Substitutions in an antibody Fv directed at a Streptomyces acyl carrier protein

The binder covered a largely helical face of an acyl carrier protein from an unclassified Streptomyces. Exposed leucines lay there among small polar residues, with acidic side chains around them. The binder was an antibody Fv of 238 residues. All structures and outcomes below were predicted by computation, and none was checked by experiment.

Target sequence: MTMIANIDDLRAQIAGALEVEPEEVADEAHFTEELDFDSLMLLEVATRVEKKYGIPVDDVLVSGAQSLAELHAFVVSKTADESAA

Starting design: VH: EVQLVESGPALVKPTQTLTLTCSFSGFSVSESFMMLSWIRQPPGKALEWLALIINLGNIEYITYSSSLKTRLTISKDTSKSQVVLTMTNMDPVDTATYYCARVGYDEDNVHLFTDLWGRGTLVTVSS VL: QPVLTQPPSASGTPGQRVTISCSGSSSNIGSAAVSWYQQVPGTAPKLLIYGNDKRHSGVPDRFSGSKSATSASLAISGLQSEDEADYYCAALLRKKNAQIVFGGGTKLTVL

Predicted starting complex, target first:
């Protein structure tokens, strides 16, 4: 059974990619417009999500998630689908 | 088989704008995940990176060499399986073989690398 | 100052081991993965090594890569005449805008 996604774990991974403190990543902050994400940061975050939750990088990138809150909802949805198999 | 083919003029005059096209074959461009780079090599000299375009679903990122960014524009046309590079104000020092290359991603190291290169096209800028 | 420095040339005899260095700093090589490319004169480069030490498909295992805090190395064991080529290292510099940087290249001669 995969661990249920913790929003604070995801916050730490996003903060790591940005090289900022986790407190600087607000749940609703827009990745590219407010947090200055570039393509490498998105790839880095997707990679960390794959390693932790088993979700393929391509699926994370195609999700279109643009905030920590959106990414968390996506991860929870995908891990719920896997446990139903 | 996957192939990349560069096309464009072999000869340009100083101050002209160079337009190069990179054409893909051997895979579907309906996939939303694509990464490509342009690199050049003056005769007898080192490789020099020019530009990177990354498509991630509905998101597009474009990055240019910081020393050349005011002269470079990259765009794509997924319906034609093409990426276009434009370089303004050409000078004889810009004489080089120009390559397009497919970019791969190494998730273990968060690393981009070029795994497939086109054959290159020589562009000579007259003196 | 070039960001990544390679010796301009290297040489070896068939059967021997040769290494080609790629020197940088802790802020570039230390924080970035390195790739290596082979270019036979008159042809396009081809990928040998990515992610510091991973061989690209079809690359013989006599090619290997390694990295330290400030440098990377490409090693070629069992040197063969067809290994005579130019070799380039490359890295991705993580800055506000990502920059791909190539080393100056090393011409390998097989004696």

Binder residues carry the prefix H: (heavy chain) or L: (light chain), and target residues have no prefix. Numbering is sequential along each chain and follows no antibody scheme. Each design was made from, and compared with, the incumbent, meaning the best design up to that point. Its substitutions were carried forward only if it replaced the incumbent.

(1) H:L56→I, in CDR-H2, left the ranking essentially unchanged. The leucine had rested against L42 and L61, whereas isoleucine reached only L61, and H:Y61 also lost touch with L42. This hydrophobic patch apparently tolerated the change in branching. The starting design remained the incumbent.

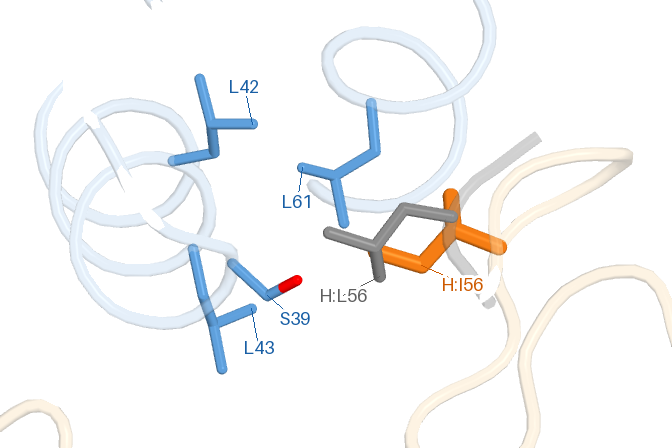
H:L56→I beside L42 and L61, with the old side chain in gray, the new one in orange and target residues in blue. The close-ups each come from a single predicted structure, whose polar contacts are dashed; the text follows the consensus of the predictions, so the two can differ.

(2) H:F33→G in CDR-H1, with H:E107→L and H:V110→L in CDR-H3, performed on a par with the incumbent and was not kept. Glycine gave up the ring's contacts with D58 and L61. H:L107 still lay against T47 but no longer placed a negative charge near E50, and H:L110 touched T47 as well as E44. Gains and losses may have cancelled, or each may have been small.

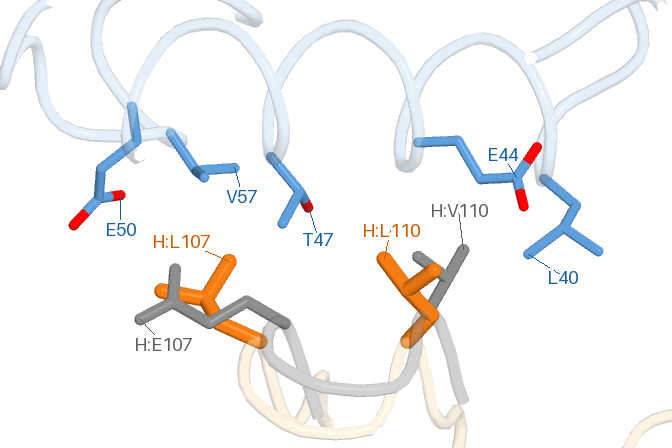
H:E107→L and H:V110→L with E44, T47 and E50.

(3) Combining H:D108→Y and H:V110→N in CDR-H3 with L:R94→H and L:A98→Y in CDR-L3 gave a poorer predicted binder. Previously H:V110 had leaned on E44 and L:R94 on L40, while H:D108 grazed K51 and L:A98 grazed L40. The variant could not be placed reliably on the target. Tyrosine may have been too bulky for the alanine site, but no single cause could be identified.

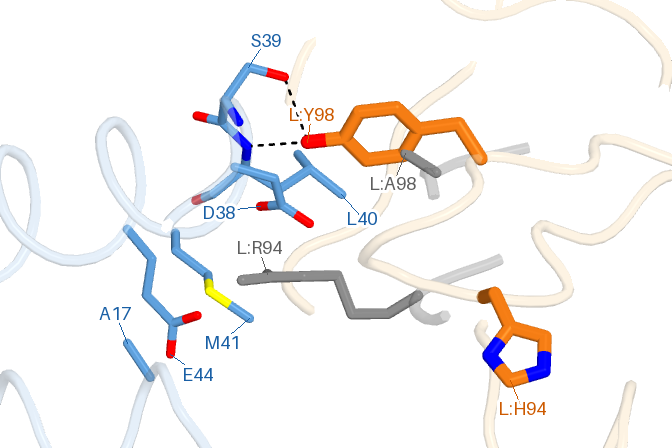
L:A98→Y and L:R94→H near D38, L40 and M41.

(4) The design carrying H:L56→F and H:Y61→R in CDR-H2 and H:Y105→N in CDR-H3 ranked worse. In the incumbent, H:L56 met L42 and L61, H:Y61 spread across T32, D38, S39 and L42, and H:Y105 covered L43. No dependable binding geometry emerged for the variant. Replacing both tyrosines may have removed too much of the surface that covered the target's leucines.

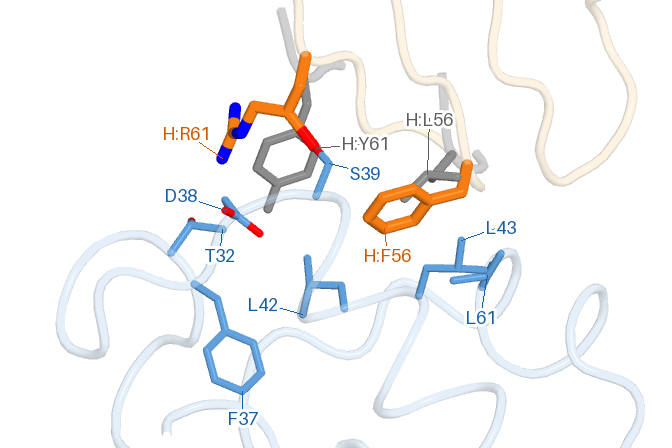
H:Y61→R and H:L56→F near T32, S39, L42 and L61.

(5) H:E107→K, alone in CDR-H3, outperformed the starting design in silico. The glutamate had touched T47 while sitting close to the like charge of E50. Lysine lay along E50 and formed a salt bridge with it, and H:Y61 gained a hydrogen bond to Q66. Turning repulsion into attraction was the likely benefit, since the neutral leucine in design 2 had brought no net gain alongside its companions. This design became the incumbent.

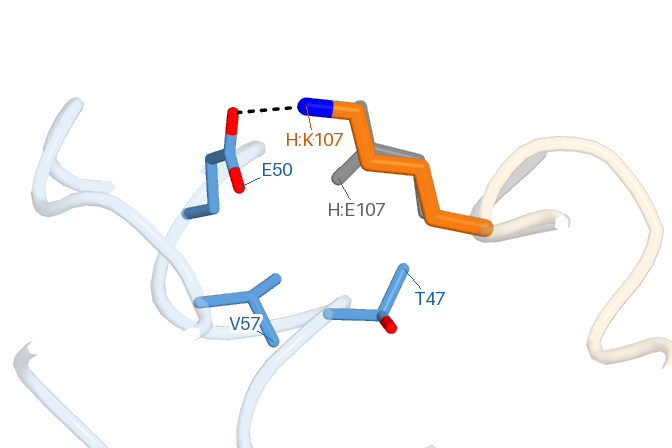
H:E107→K with T47, E50 and V57.

(6) H:F33→G, H:L56→I and the CDR-L3 substitution L:K96→R together made no clear difference to the ranking. Glycine abandoned L43, D58 and L61, while H:I56 touched both L42 and L61, where the incumbent's leucine now met only L61. L:R96 traded the lysine's salt bridge with D36 for contact with M41. Elsewhere, L:K95 paired with E19 and L:A98 made a backbone hydrogen bond to D38. The gains and losses seemed to balance, and the incumbent stood.

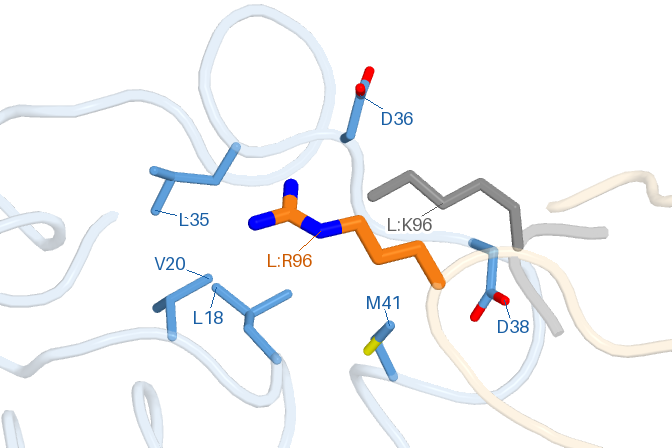
L:K96→R with L35, D36, D38 and M41.

(7) With H:Y61→D, H:Y105→R, H:K107→F and L:N97→T (CDR-L3), the Fv underperformed in silico. It settled in a different position, where H:D61 hydrogen-bonded to S39 in place of the tyrosine's contacts with T32, L42 and Q66. H:R105 still touched L43 and reached V57, but lacked the tyrosine's hydrogen bonds to T47 and the L43 backbone. It took over the salt bridge to E50, which H:F107 could only rest against. L:T97 lost a marginal contact with D38, and L:K96 parted from D36. Pairing with E50 and new contacts around L40 and L43 apparently did not offset the losses.

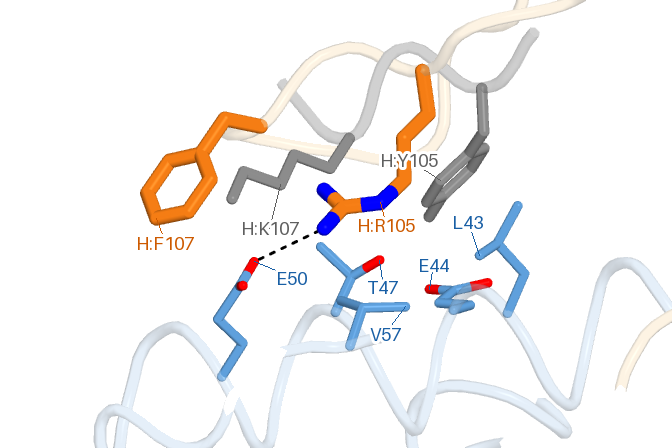
H:Y105→R and H:K107→F with L43, T47, E50 and V57.

(8) H:F33→M, H:I54→S (CDR-H2), H:Y105→S and L:K96→R yielded a design that ranked worse. Its placement was too uncertain for contacts to be read. The original residues had covered L43, D58 and L61 (H:F33), touched S39 (H:I54), anchored at L43 and T47 (H:Y105), and paired with D36 (L:K96). The two serines plausibly left the central helix poorly covered, although neither was tested alone.

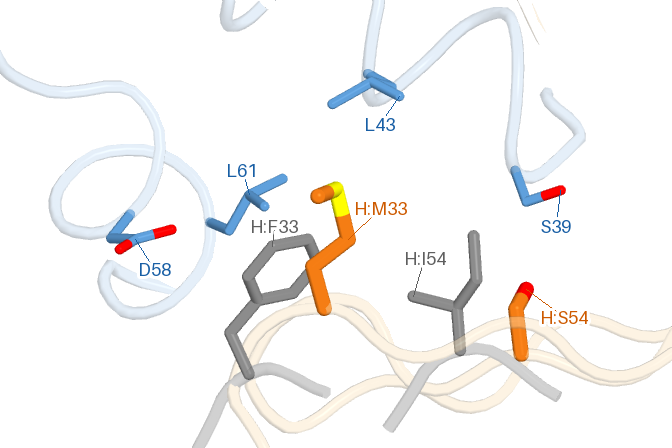
H:F33→M and H:I54→S near S39, L43, D58 and L61.

(9) The single substitution H:K107→H made the Fv a poorer predicted binder. Lysine had formed the salt bridge with E50, and without it the model found no convincing arrangement of the complex. Histidine is shorter and mostly uncharged at neutral pH, so it would be a weak partner for a glutamate. The result supported keeping a full positive charge here.

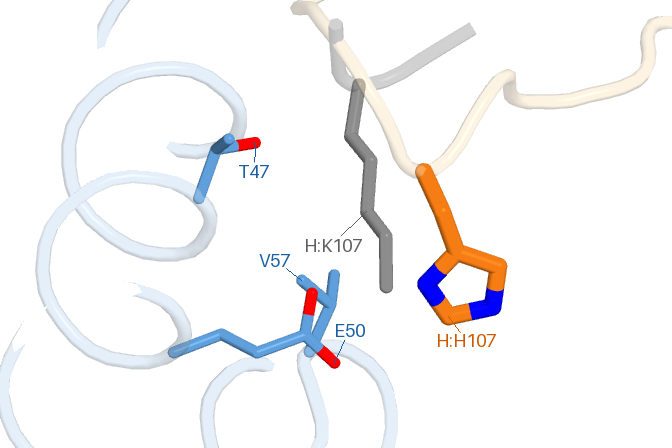
H:K107→H near T47, E50 and V57.

(10) H:Y61→A ranked about level with the incumbent and was not adopted. The tyrosine had contacted T32 and L42 and hydrogen-bonded to Q66, whereas alanine touched only S39. The contacts did not explain why so large a truncation cost so little. A residue with broad contacts can evidently be dispensable, which cautioned against blaming the loss of this ring for designs 4 and 7.

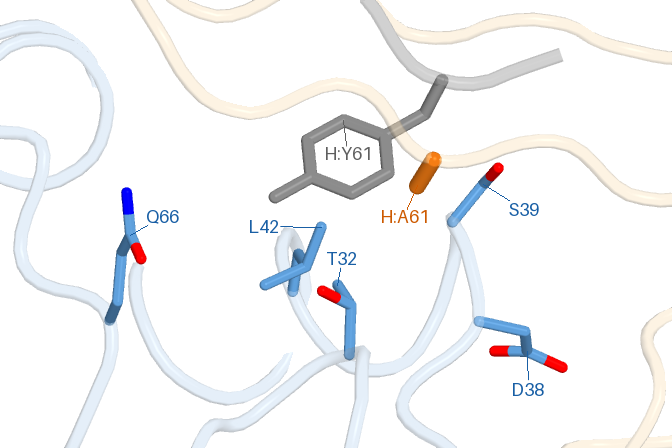
H:Y61→A with T32, S39, L42 and Q66.

(11) H:S32→G in CDR-H1, together with H:I54→L, H:Y61→F and H:Y105→N, ranked below the incumbent. As the Fv repositioned, the faint contact of H:32 moved from V62 to D58, and H:54 went from S39 to L43. H:F61 lay against S39 and L42 but had no hydroxyl for Q66. H:N105 kept a hydrogen bond to T47 while losing L43. CDR-H3 gained contacts with L40, T47 and K51, and L:R94 left L40. Given the tolerance at H:61, the loss of H:Y105 was a plausible but unisolated cause.

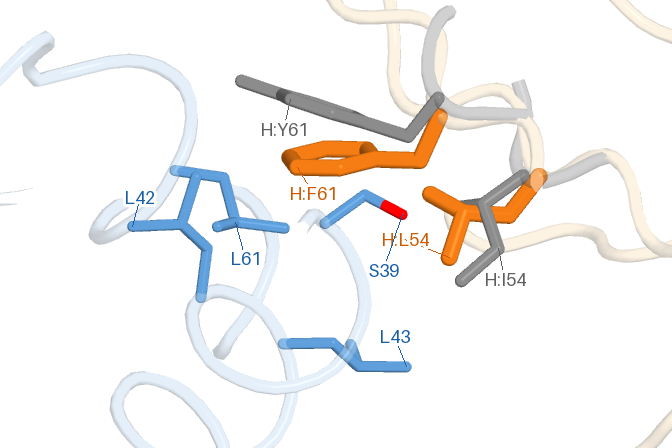
H:Y61→F and H:I54→L with S39, L42, L43 and L61, the old binder being superposed on the new pose.

(12) H:I54→H on its own produced a better predicted binder. Isoleucine had simply touched S39. Histidine kept that contact, added a hydrogen bond to it and also lay against L43. A flat ring with polar nitrogens seemed well suited to a serine flanked by leucines. Nearby, H:M35 met L43, H:I59 met Q66 and H:Y61 met D38, while H:F33 left L43 and L:K96 lost its bridge to D36. The design replaced the incumbent.

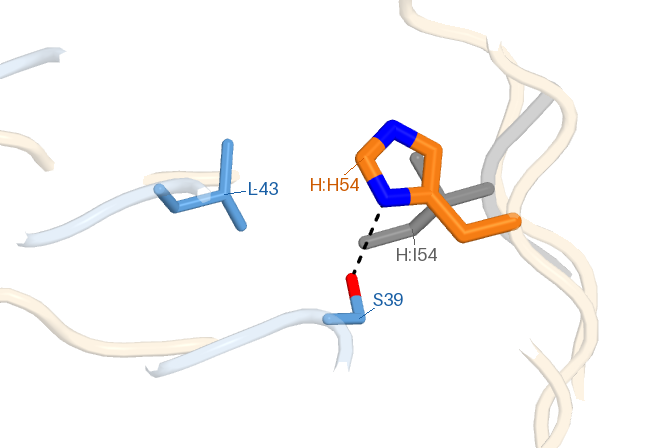
H:I54→H with S39 and L43.

(13) H:F33→G, H:N58→I (CDR-H2), L:L92→D (CDR-L3) and L:K96→R jointly ranked better. L:K96 had only brushed D36, D38 and M41, but arginine formed a salt bridge with D36 and a hydrogen bond to the L35 backbone, as its broad guanidinium group allows. H:G33 relinquished D58 and L61, and H:58 made no lasting contact as either residue. L:D92 stayed against L40, which H:L112 now also touched. The arginine offered the most visible explanation, but it had accompanied no gain in designs 6 and 8, so credit remained shared. All four substitutions passed into the new incumbent.

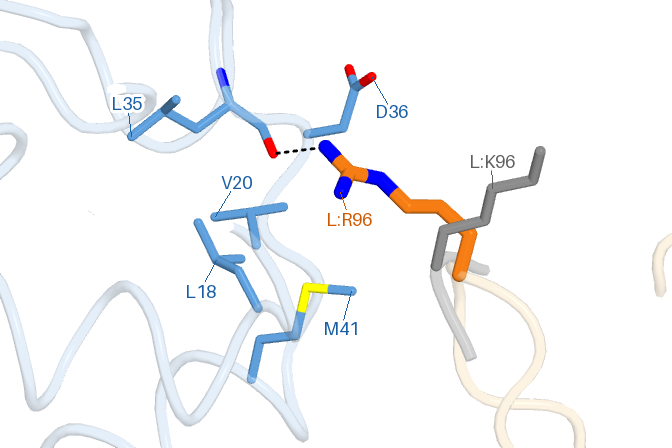
L:K96→R with L35, D36 and M41.

(14) H:S32→R, H:L52→I (CDR-H2), L:D92→E and L:R96→L gave a far poorer predicted binder. No trustworthy complex was obtained. H:S32 and H:L52 had been at the fringes of V62 and S39, respectively, and L:D92 had adjoined L40. Leucine at L:96 could reproduce neither the arginine's salt bridge with D36 nor its hydrogen bond to L35. That loss may have contributed, as may a charged H:R32 near hydrophobic V62.

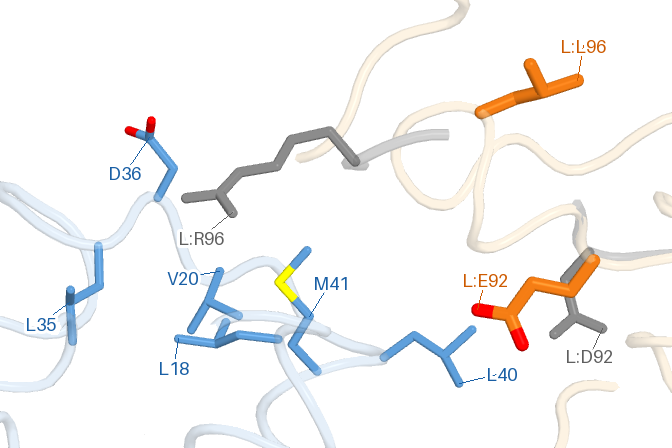
L:R96→L and L:D92→E near L35, D36, L40 and M41, the variant being superposed on the earlier design's pose.

(15) H:L56→F neither raised nor lowered the ranking appreciably, and leucine was retained. The ring reached L42 in addition to L61, which leucine already touched. Together with design 1, this suggested that the site accepted hydrophobic side chains of several shapes without rewarding the extra contact.

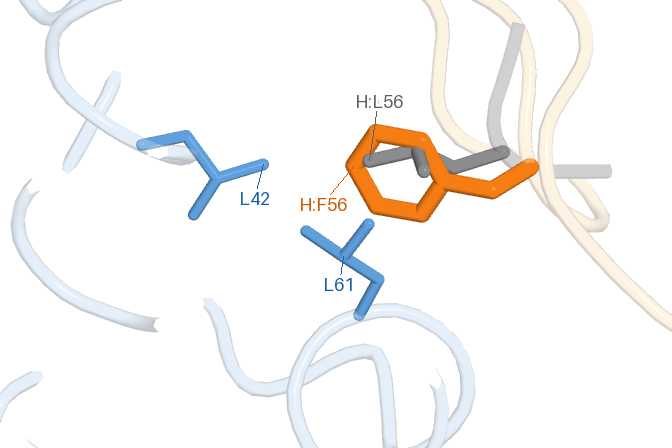
H:L56→F with L42 and L61.

(16) The combination of H:S32→F, H:H111→S (CDR-H3) and L:S31→R (CDR-L1) outperformed the incumbent in silico. Where serine had scarcely reached V62, H:F32 covered both L61 and V62. L:R31 formed a salt bridge with E19 from a position that had made no stable contact, and L:K95 also came against E19. H:111 remained marginal to L40. Hydrophobic burial at one edge and charge pairing at the other could each have helped, but were not separated. This design became the incumbent.

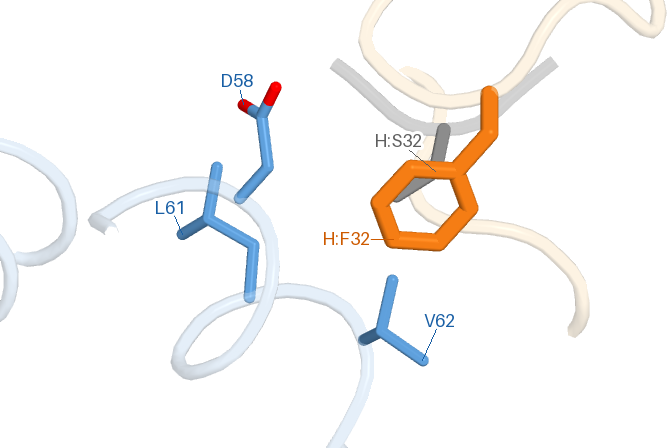
H:S32→F with D58, L61 and V62.

(17) H:I59→Y in CDR-H2, with H:Y105→F and H:S111→A, ranked worse. Isoleucine had touched G64 and Q66. Tyrosine stayed on G64 and hydrogen-bonded to its backbone but left Q66, and H:Y61 lost its own bond to Q66. H:F105 retained L43 but no longer reached L40, and without a hydroxyl it lost the hydrogen bonds to T47 and the L43 backbone. H:111 still only skimmed L40. The lost hydrogen bonds were a reasonable explanation, though not one tested separately.

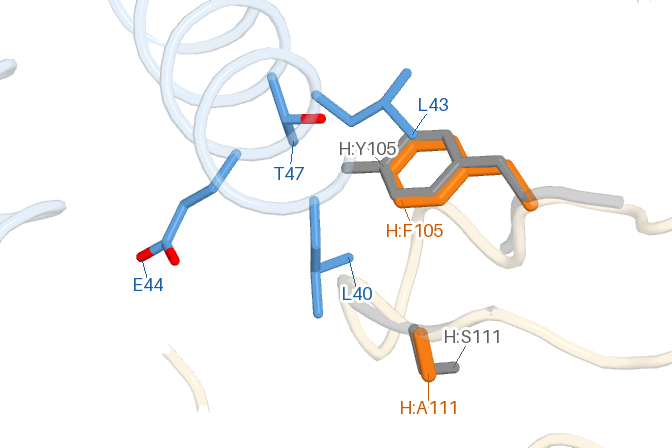
H:Y105→F and H:S111→A with L40, L43, E44 and T47.

Design 16 was the best overall and ranked far better than the start. It carried H:S32→F, H:F33→G, H:I54→H, H:N58→I, H:E107→K, H:H111→S, L:S31→R, L:L92→D and L:K96→R, and its interface was predicted with confidence.

Final design: VH: EVQLVESGPALVKPTQTLTLTCSFSGFSVSEFGMMLSWIRQPPGKALEWLALIHNLGIIEYITYSSSLKTRLTISKDTSKSQVVLTMTNMDPVDTATYYCARVGYDKDNVSLFTDLWGRGTLVTVSS VL: QPVLTQPPSASGTPGQRVTISCSGSSSNIGRAAVSWYQQVPGTAPKLLIYGNDKRHSGVPDRFSGSKSATSASLAISGLQSEDEADYYCAADLRKRNAQIVFGGGTKLTVL

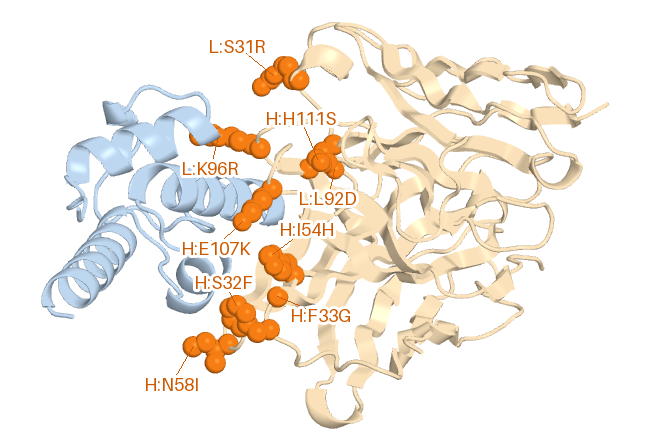
The whole final complex, with the target in pale blue, the binder in pale orange and side chains that differ from the start as orange spheres.

The predictions favored a binder that covered the target's exposed leucines, hydrogen-bonded to the polar residues among them and faced the acidic rim with positive charge. The best-supported choices, each tested singly, were lysine at H:107 for E50 and histidine at H:54 for S39 and L43. Tyrosine at H:105 covered L40 and L43 and bonded to T47 and the L43 backbone. Every design that replaced it ranked worse, although always with other substitutions present.

Combined changes also supported an aromatic ring at H:32 over L61 and V62, and arginines at L:31 and L:96. L:R31 paired with E19, while L:R96 lay against M41 in the final model, so its bridge to D36 was not a constant feature. H:M35 on L43, H:L112 on L40, the L:K95 salt bridge with E44 and backbone hydrogen bonds from L:N97 and L:A98 to D38 added further support.

H:56 accepted leucine, isoleucine or phenylalanine, H:61 tolerated alanine, and H:33 could be glycine. The predictions argued against an acidic residue or histidine opposite E50 and, less directly, against giving up the ring or hydroxyl of H:Y105 or placing leucine at L:96.